Researcher: The target is UDP-glucose 6-dehydrogenase from Corynebacterium variabile, with this sequence: MLGHPVTVLGAAFKPGSDDVRDSPALSVAEALRADGARVMVYDPVAVENARRVFPELHYASTLEGALEGAEALVVATDWREFREMDPIASRRRVARPLVFDGRNCLPTDDWAAAGWDVRRIPQRPS

The starting design is a 64-residue minibinder: SAEALIRLARRAPNADQVRVVYAALQALEFLSGRNLGPYLRIMEEEIERAERRDEEEEEREEGQ

Computed backbone of the complex, before any changes:
């Protein structure tokens, strides 16, 4: 459905950086937007740099604001702030407790226990 | 589009970045209601290729 609110968590190329050049997080956010999603981006550090490169995306100033009304979350940068999110409090903010963890960095069992649909990336057994 | 995401994944420098694209494709499938299974299978192959490249690079670095 066009206009689905999707929140992309992360904009920087990697945690600890404000560099957004060739960022996979921003590239996927733009691809989702171009396909019709209403995309909100949050990053603890890189929002101002991201806004200069992709001014058509929406950017949240706080994590809490980024979560409000989201129908899906996509984790794109493995910031410590995201790994430490409270899934119970976060569930109260989102419209749908659905997260696609592109970095496999969330504590999956805790999120599932809080009622989230956590979609992980397939992993090969070692 | 799903095709644009595939092209993006093929340019990704490592498996972690291919995984981020995979997550975006999963989100697109869920929100659009379309069956993107064939595209997700292609992406699983891209993840596997990228994982092999990462492992080979790690082995070279350890041997130096």
């Amino acid at each position: 459905m066009l206009g689905h609110p999707v929140t992309v968590l992360g904009a920087a190329f990697k945690p600890g950086s404000d560099d957004v050049r060739d960022s996979p997080a921003l590239s996927v956010a733009e691809a989702l937007r171009a396909d019709g999603a209403r995309v909100m981006v949050y990053d603890p550090v890189a929002v101002e740099n991201a806004r200069r490169v992709f001014p058509e995306l929406h950017y949240a100033s706080t994590l809490e604001g980024a979560l409000e009304g989201a129908e899906a979350l996509v984790v794109a940068t493995d910031w410590r702030e995201f790994r430490e999110m409270d899934p119970i409090a976060s569930r109260r903010r989102v419209a749908r407790p659905l997260v696609f963890d592109g970095r496999n960095c969330l504590p999956t069992d805790d999120w599932a226990a809080a009622g989230w649909d956590v979609r992980r990336i397939p992993q090969r057994p070692s | 589009s799903a095709e644009a995401l595939i092209r993006l994944a093929r340019r990704a420098p490592n498996a972690d970045q291919v995984r981020v694209v995979y997550a975006a494709l999963q989100a697109l499938e869920f929100l659009s209601g379309r069956n993107l299974g064939p595209y997700l299978r292609i992406m699983e192959e891209e993840i596997e290729r990228a994982e092999r490249r990462d492992e080979e690079e790690e082995e070279r670095e350890e041997g130096q």

Where does it sit?

Modeller: The binder's second helix lies across a largely nonpolar patch that includes target P24, V28 and F100, bordered by the charged D35, R96 and R103. Its first helix rests on target S27, V28 and A31, and its third reaches target P122. All structures and binding effects here are computed estimates, untested by experiment.

Researcher: The first trial makes two replacements in the binder, A4R and F30E. What happens?

Modeller: Computed binding goes up, and this design becomes the incumbent. In the first helix, R4 reaches target A31, where alanine had no steady contact. In the second, E30 gives up phenylalanine's contact with target L98, stays against R96 and F100, and forms salt bridges with R96 and R119. An acid plausibly suits those arginines, but either replacement could account for the gain.

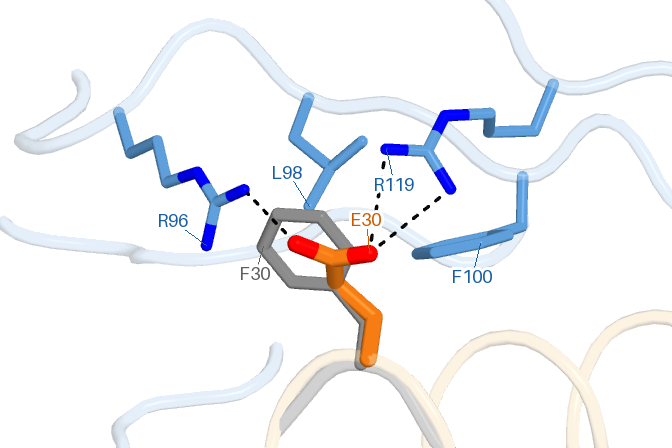
F30E is shown with target R96, L98, F100 and R119, with the old side chain gray, the new one orange and target residues blue. Each close-up shows one of several predicted models, with close polar atoms joined by dashes; the text goes by what most predictions agree on, which may be fewer bonds.

Researcher: What does Q17E do in the second helix?

Modeller: Predicted affinity is essentially unchanged, so the incumbent stays. Glutamine lies against target F13 and P24, while glutamate keeps only P24. The F13 contact appears dispensable.

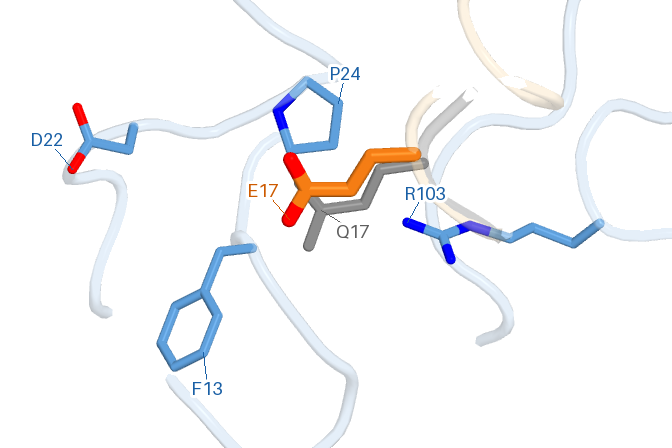
Q17E is shown with target F13, D22, P24 and R103.

Researcher: And S1Y, at the binder's N-terminus?

Modeller: Computed binding goes down sharply, and serine stays. The backbone of S1 hydrogen-bonds to target D35, whereas tyrosine merely rests against that residue. The bulky ring may pull the terminus out of bonding position.

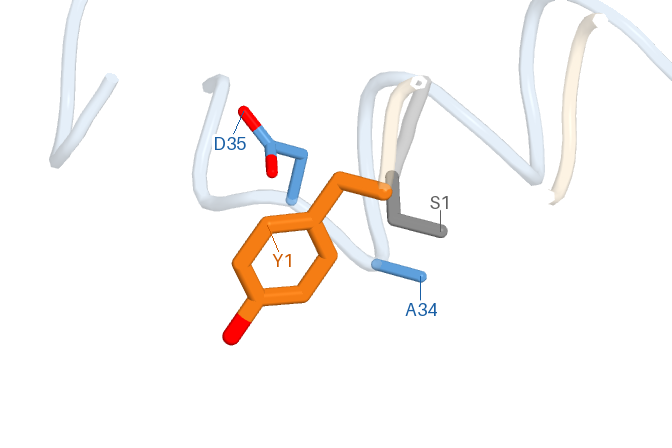
S1Y is shown with target A34 and D35.

Researcher: How about A24M, in the middle of the second helix?

Modeller: It leaves predicted affinity about level and is not kept. Alanine touches target V28, and methionine extends to A25 and A29 as well. Elsewhere some contacts form, while binder L5, A23 and L28 lose theirs with target A31, F100 and D35, respectively. The gains and losses may cancel.

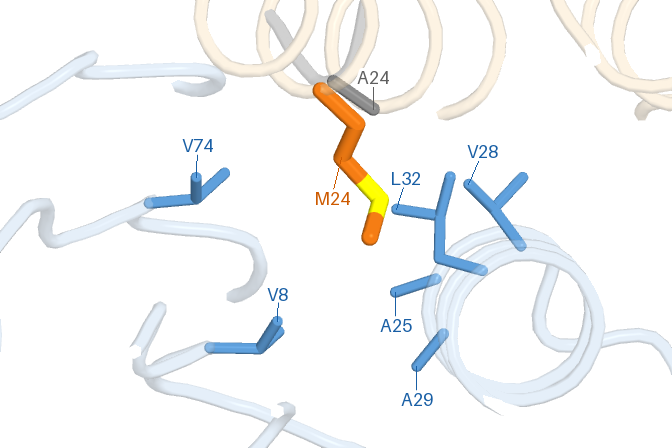
A24M is shown with target A25, V28, A29 and L32.

Researcher: What comes of E55F in the third helix?

Modeller: Computed binding hardly moves, so glutamate remains. Neither side chain makes steady contact with the target, and the ring seems to find nothing to lie against.

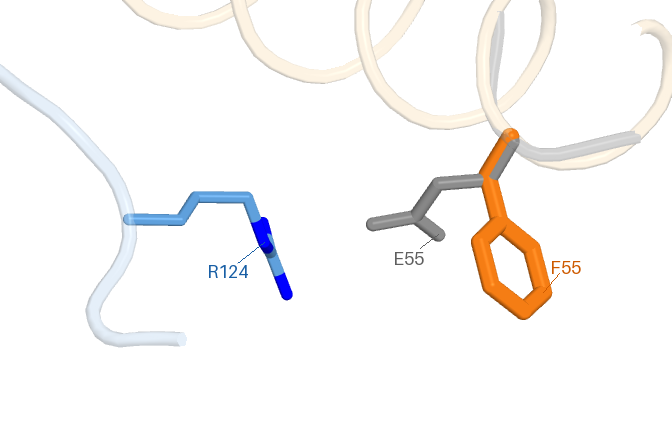
E55F is shown with target R124.

Researcher: What about A2F, at the start of the first helix?

Modeller: There is no real change in predicted affinity, and the incumbent stands. Position 2 has no lasting target contact with either residue. Binder E51 and E55 engage target R124, and binder R4 leaves target A31, with no evident net effect.

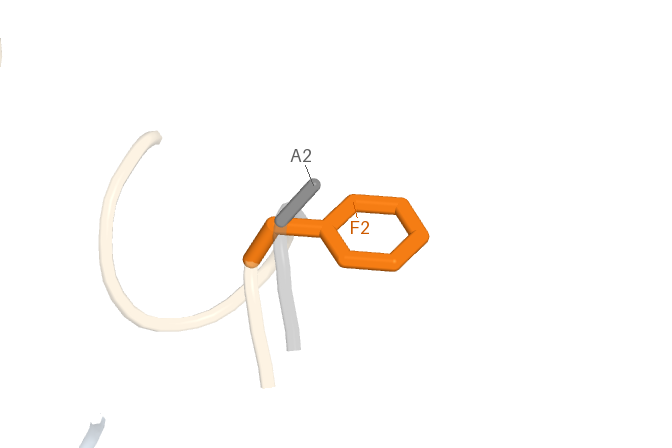
A2F is shown with no target residue close enough to be drawn.

Researcher: Suppose R4K and E30K go in together.

Modeller: Computed binding holds steady, and neither is adopted. K4 touches target A31 as arginine does. K30 loses the salt bridges and brings positive charge near target R96 and R119, but lies against L98 and F100. Binder E55 also pairs with target R124. These contacts may compensate, so an acid at position 30 does not look essential.

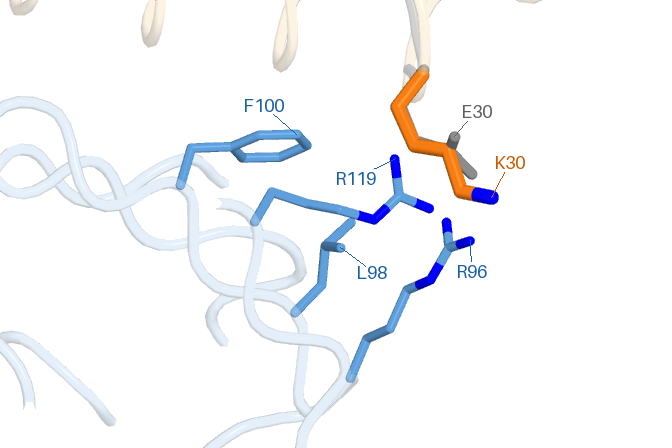
E30K is shown with target R96, L98, F100 and R119.

Researcher: How do S1N and D16E fare?

Modeller: Predicted affinity decreases, and both are dropped. N1 only grazes target A31 and D35, without serine's backbone hydrogen bond. In the second helix, E16 forms a salt bridge with target R103, which aspartate rests against. The lost bond echoes S1Y, though this trial cannot separate the replacements.

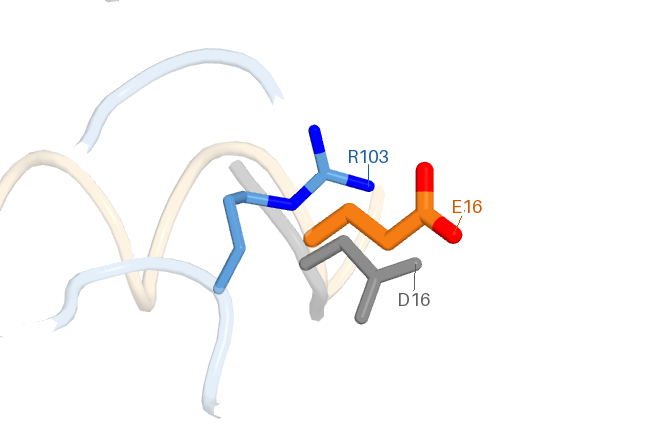
D16E is shown with target R103.

Researcher: And S1F with Y22N?

Modeller: Computed binding goes down, leaving the incumbent in place. F1 leans on target D35 without the hydrogen bond. In the second helix, Y22 covers target I121 and P122, but the smaller asparagine reaches only I121. Either loss could matter, and new contacts elsewhere, including a salt bridge from binder R34 to target D35, apparently fail to compensate.

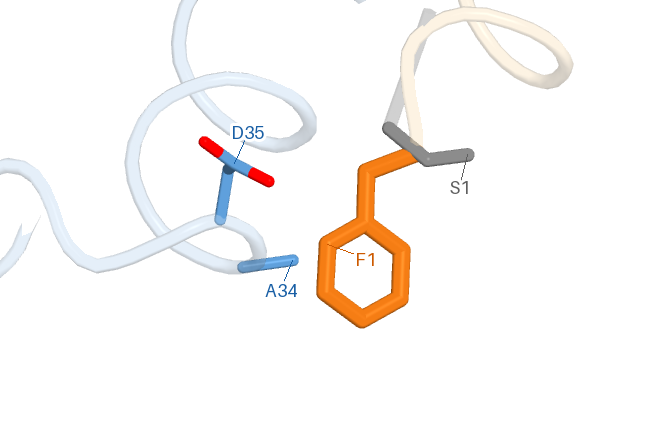
S1F is shown with target A34 and D35.

Researcher: What does E48L do in the third helix?

Modeller: Predicted affinity stays much the same, so it is not retained. Glutamate only brushes target R124, and leucine makes no steady contact. There seems to be little to lose here.

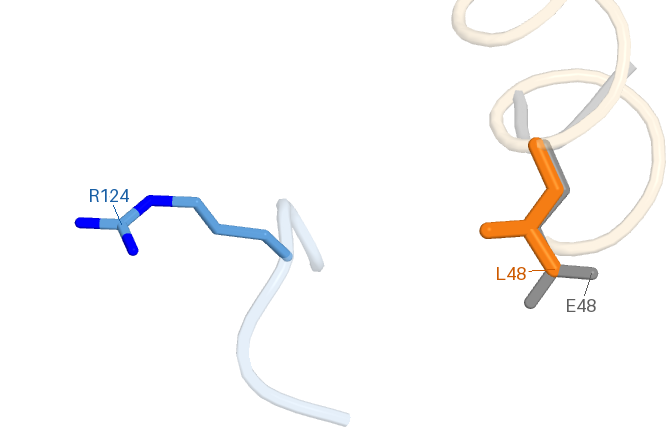
E48L is shown with target R124.

Researcher: And its neighbor, with I47L?

Modeller: Computed binding goes up, and L47 enters the incumbent. Isoleucine just grazes target I121, while leucine grazes both I121 and P122. Such light contacts do not really explain the gain. Leucine generally favors helices more than isoleucine does, so it may steady the third helix.

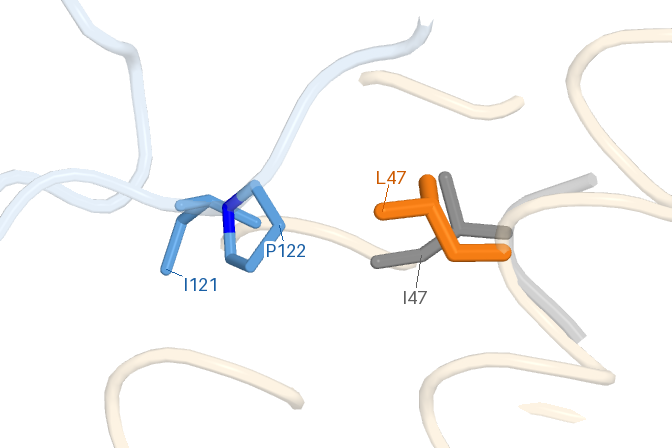
I47L is shown with target I121 and P122.

Researcher: What is the effect of L28I with E44D?

Modeller: The pair makes little difference to predicted affinity and is set aside. In the second helix, I28 trades leucine's contacts with target M1 and D35 for one with L32. In the third, D44 loses glutamate's faint touch on target P122. Binder V20 and V21 also slip off target V28, so the packing shifts without a net benefit.

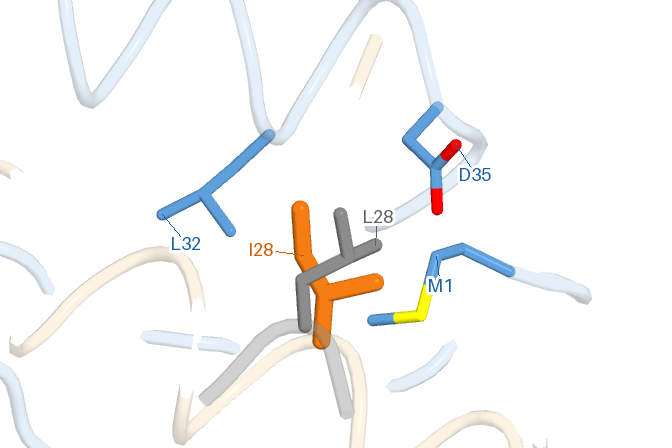
L28I is shown with target M1, L32 and D35.

Researcher: What if Q17E is combined with L28Y?

Modeller: Predicted affinity increases, and both join the incumbent. E17 touches target P24 as glutamine does, and Y28 keeps leucine's partners, target M1 and D35. Binder R19, A23 and E51 gain contacts with target Q123, I121 and R124, respectively, while binder D16 loses its salt bridge to target R103. Q17E alone was neutral in an earlier incumbent, which points to tyrosine, perhaps for its broader surface, but L28Y is never tried alone.

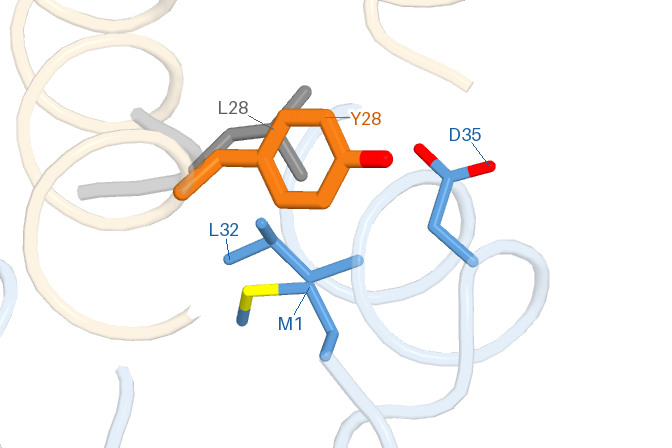
L28Y is shown with target M1, L32 and D35.

Researcher: How does the design respond to A24G and E51K?

Modeller: Its computed binding goes down, so neither is carried forward. Glycine removes the methyl group that rests on target V28, barely reaches V28 and L32, and may loosen the helix. In the third helix, K51 loses glutamate's packing and salt bridge with target R124 and only skims Q123. Both are plausible costs.

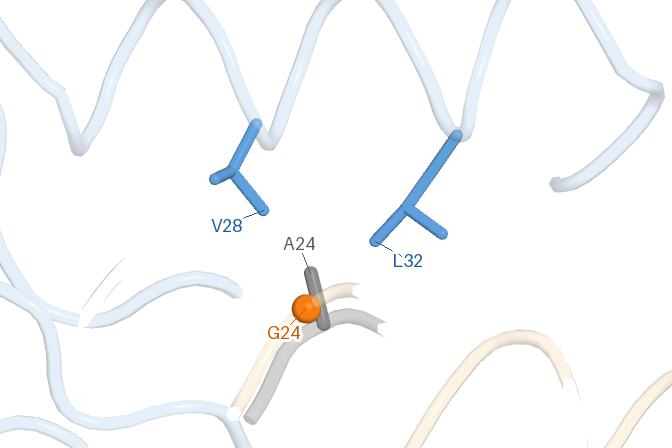
A24G is shown with target V28 and L32.

Researcher: What about R4F with A27Q?

Modeller: Predicted affinity decreases steeply, and the incumbent holds. F4 still touches target A31 but cannot form the salt bridge that R4 now makes with target D35. A27, in the second helix, sits against target F100, and glutamine pushes further in, to V6, A72 and V74. Binder L5 leaves target A31, and binder V20 and V21 leave target V28. A polar amide wedged among nonpolar groups may pry the surfaces apart, though R4F could share the blame.

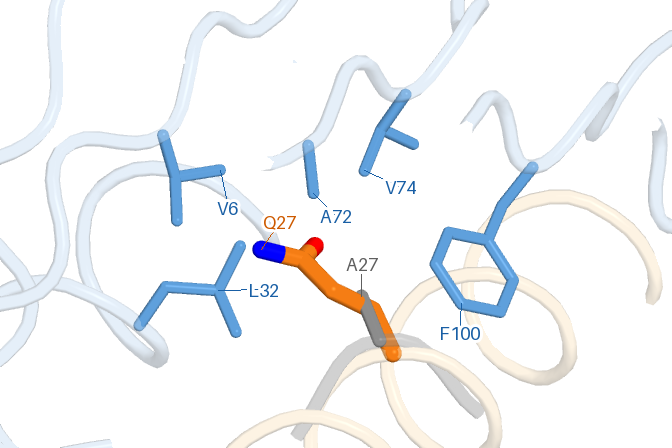
A27Q is shown with target V6, L32, A72, V74 and F100.

Researcher: And V20H, also in the second helix?

Modeller: Computed binding goes down by a large margin, so valine stays. Histidine touches the same target residues, P24, V28, A76 and R103, but binder R19, V21 and L31 each lose an interaction. A larger, polar ring probably fits this mostly nonpolar pocket poorly and displaces the helix.

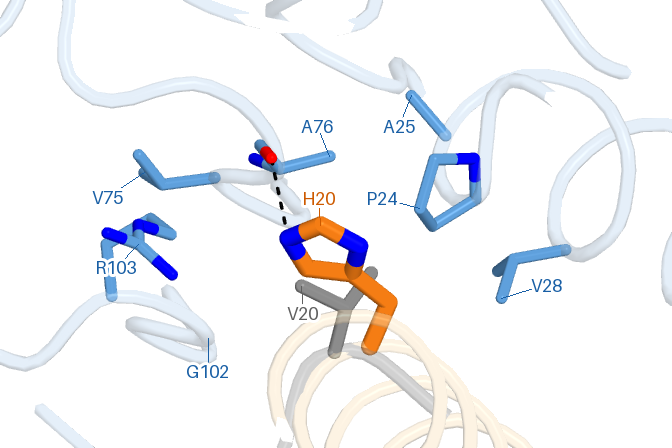
V20H is shown with target P24, V28, A76 and R103.

Researcher: What happens with L31M and E55L?

Modeller: Predicted affinity is about even, and the incumbent is unchanged. At the far end of the second helix, M31 keeps leucine's packing with target M1, H4 and A72 and adds E71, though the backbone hydrogen bond to H4 is gone. L55 loses the salt bridge that glutamate now makes with target R124. Methionine seems an adequate nonpolar substitute, and that bridge looks expendable.

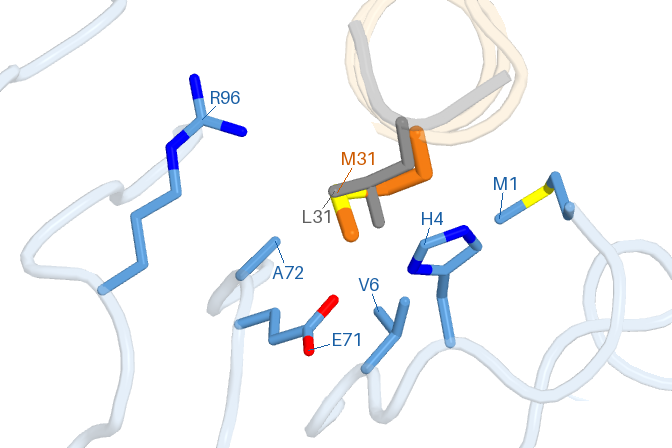
L31M is shown with target M1, H4, E71 and A72.

Researcher: How about E30D with L47W?

Modeller: Computed binding goes down, and both are discarded. The shorter D30 keeps the salt bridge to target R96 and touches L98, but loses R119 and F100. W47 presses on target I121 and Q123, where leucine only grazes I121 and P122. The hydrogen bond from binder S1 to target D35 also disappears. Glutamate, lysine and phenylalanine at position 30 all reach target F100, so length may matter, but the bulky tryptophan could equally be responsible.

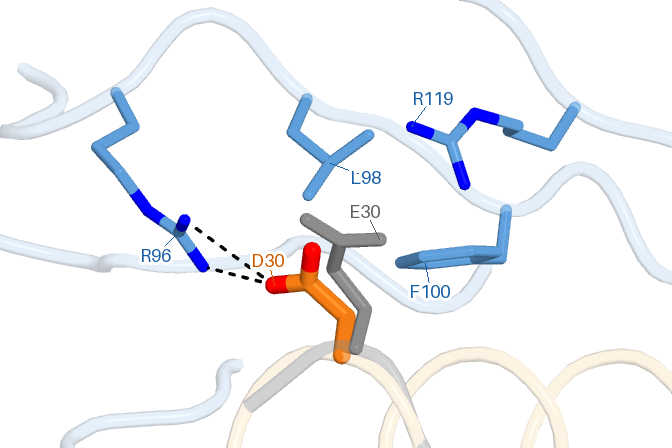
E30D is shown with target R96, L98, F100 and R119.

Researcher: And E17K together with L31N?

Modeller: There is a large decrease in predicted affinity, so neither is kept. K17 touches target F13 as well as P24. N31 hydrogen-bonds to the backbone of target H4 but loses leucine's packing on M1 and A72, and binder Y28 also leaves target M1. Since methionine is tolerated at position 31, lost nonpolar coverage is a likely cause, although the charge reversal at 17 may contribute.

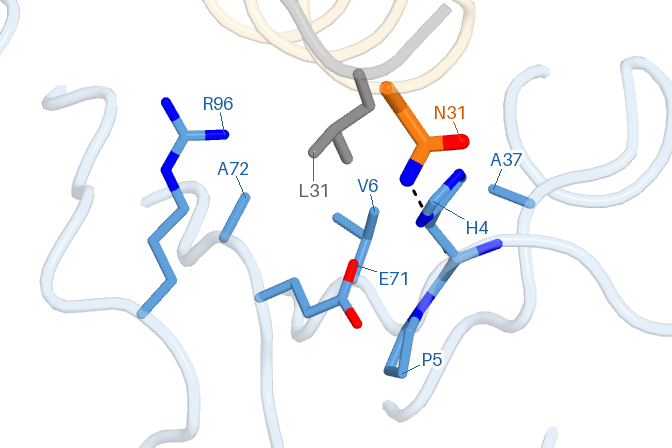
L31N is shown with target H4, V6, E71 and A72.

Researcher: Which design comes out best overall?

Modeller: The one carrying A4R, Q17E, L28Y, F30E and I47L. Its predicted affinity is far above that of the starting design, and its modelled interface is confident.

Its sequence is: SAERLIRLARRAPNADEVRVVYAALQAYEELSGRNLGPYLRIMEEELERAERRDEEEEEREEGQ

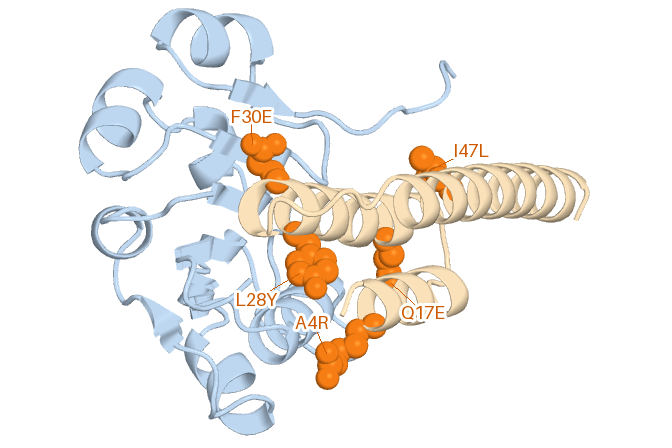
The whole final complex is shown with the target pale blue, the binder pale orange and the side chains that differ from the start as orange spheres.

Researcher: What does this target want from a binder?

Modeller: The predictions favor a second helix with compact nonpolar side chains along its center: V20, V21 and A24 against target V28, and A23 and A27 against target F100. At its far end, they favor tyrosine at 28 beside target M1 and D35, and leucine or methionine at 31 over target H4 and A72. Position 30 seems to suit a side chain long enough to reach target F100. Glutamate there also pairs with target R96 and R119, though lysine is tolerated alongside R4K.

Around that core, the predictions favor serine at position 1, with its backbone bonded to target D35, and leucine at 47 near target I121 and P122. Binder R4 and E51 pair with target D35 and R124, respectively, but their individual value is unresolved. Nonpolar replacements at 2, 48 and 55 bring no computed benefit.

The clearest things to avoid are tyrosine at 1 and histidine at 20. With less certainty, because they come from paired replacements, the predictions also disfavor asparagine or phenylalanine at 1, glycine at 24, glutamine at 27, aspartate at 30 and asparagine at 31.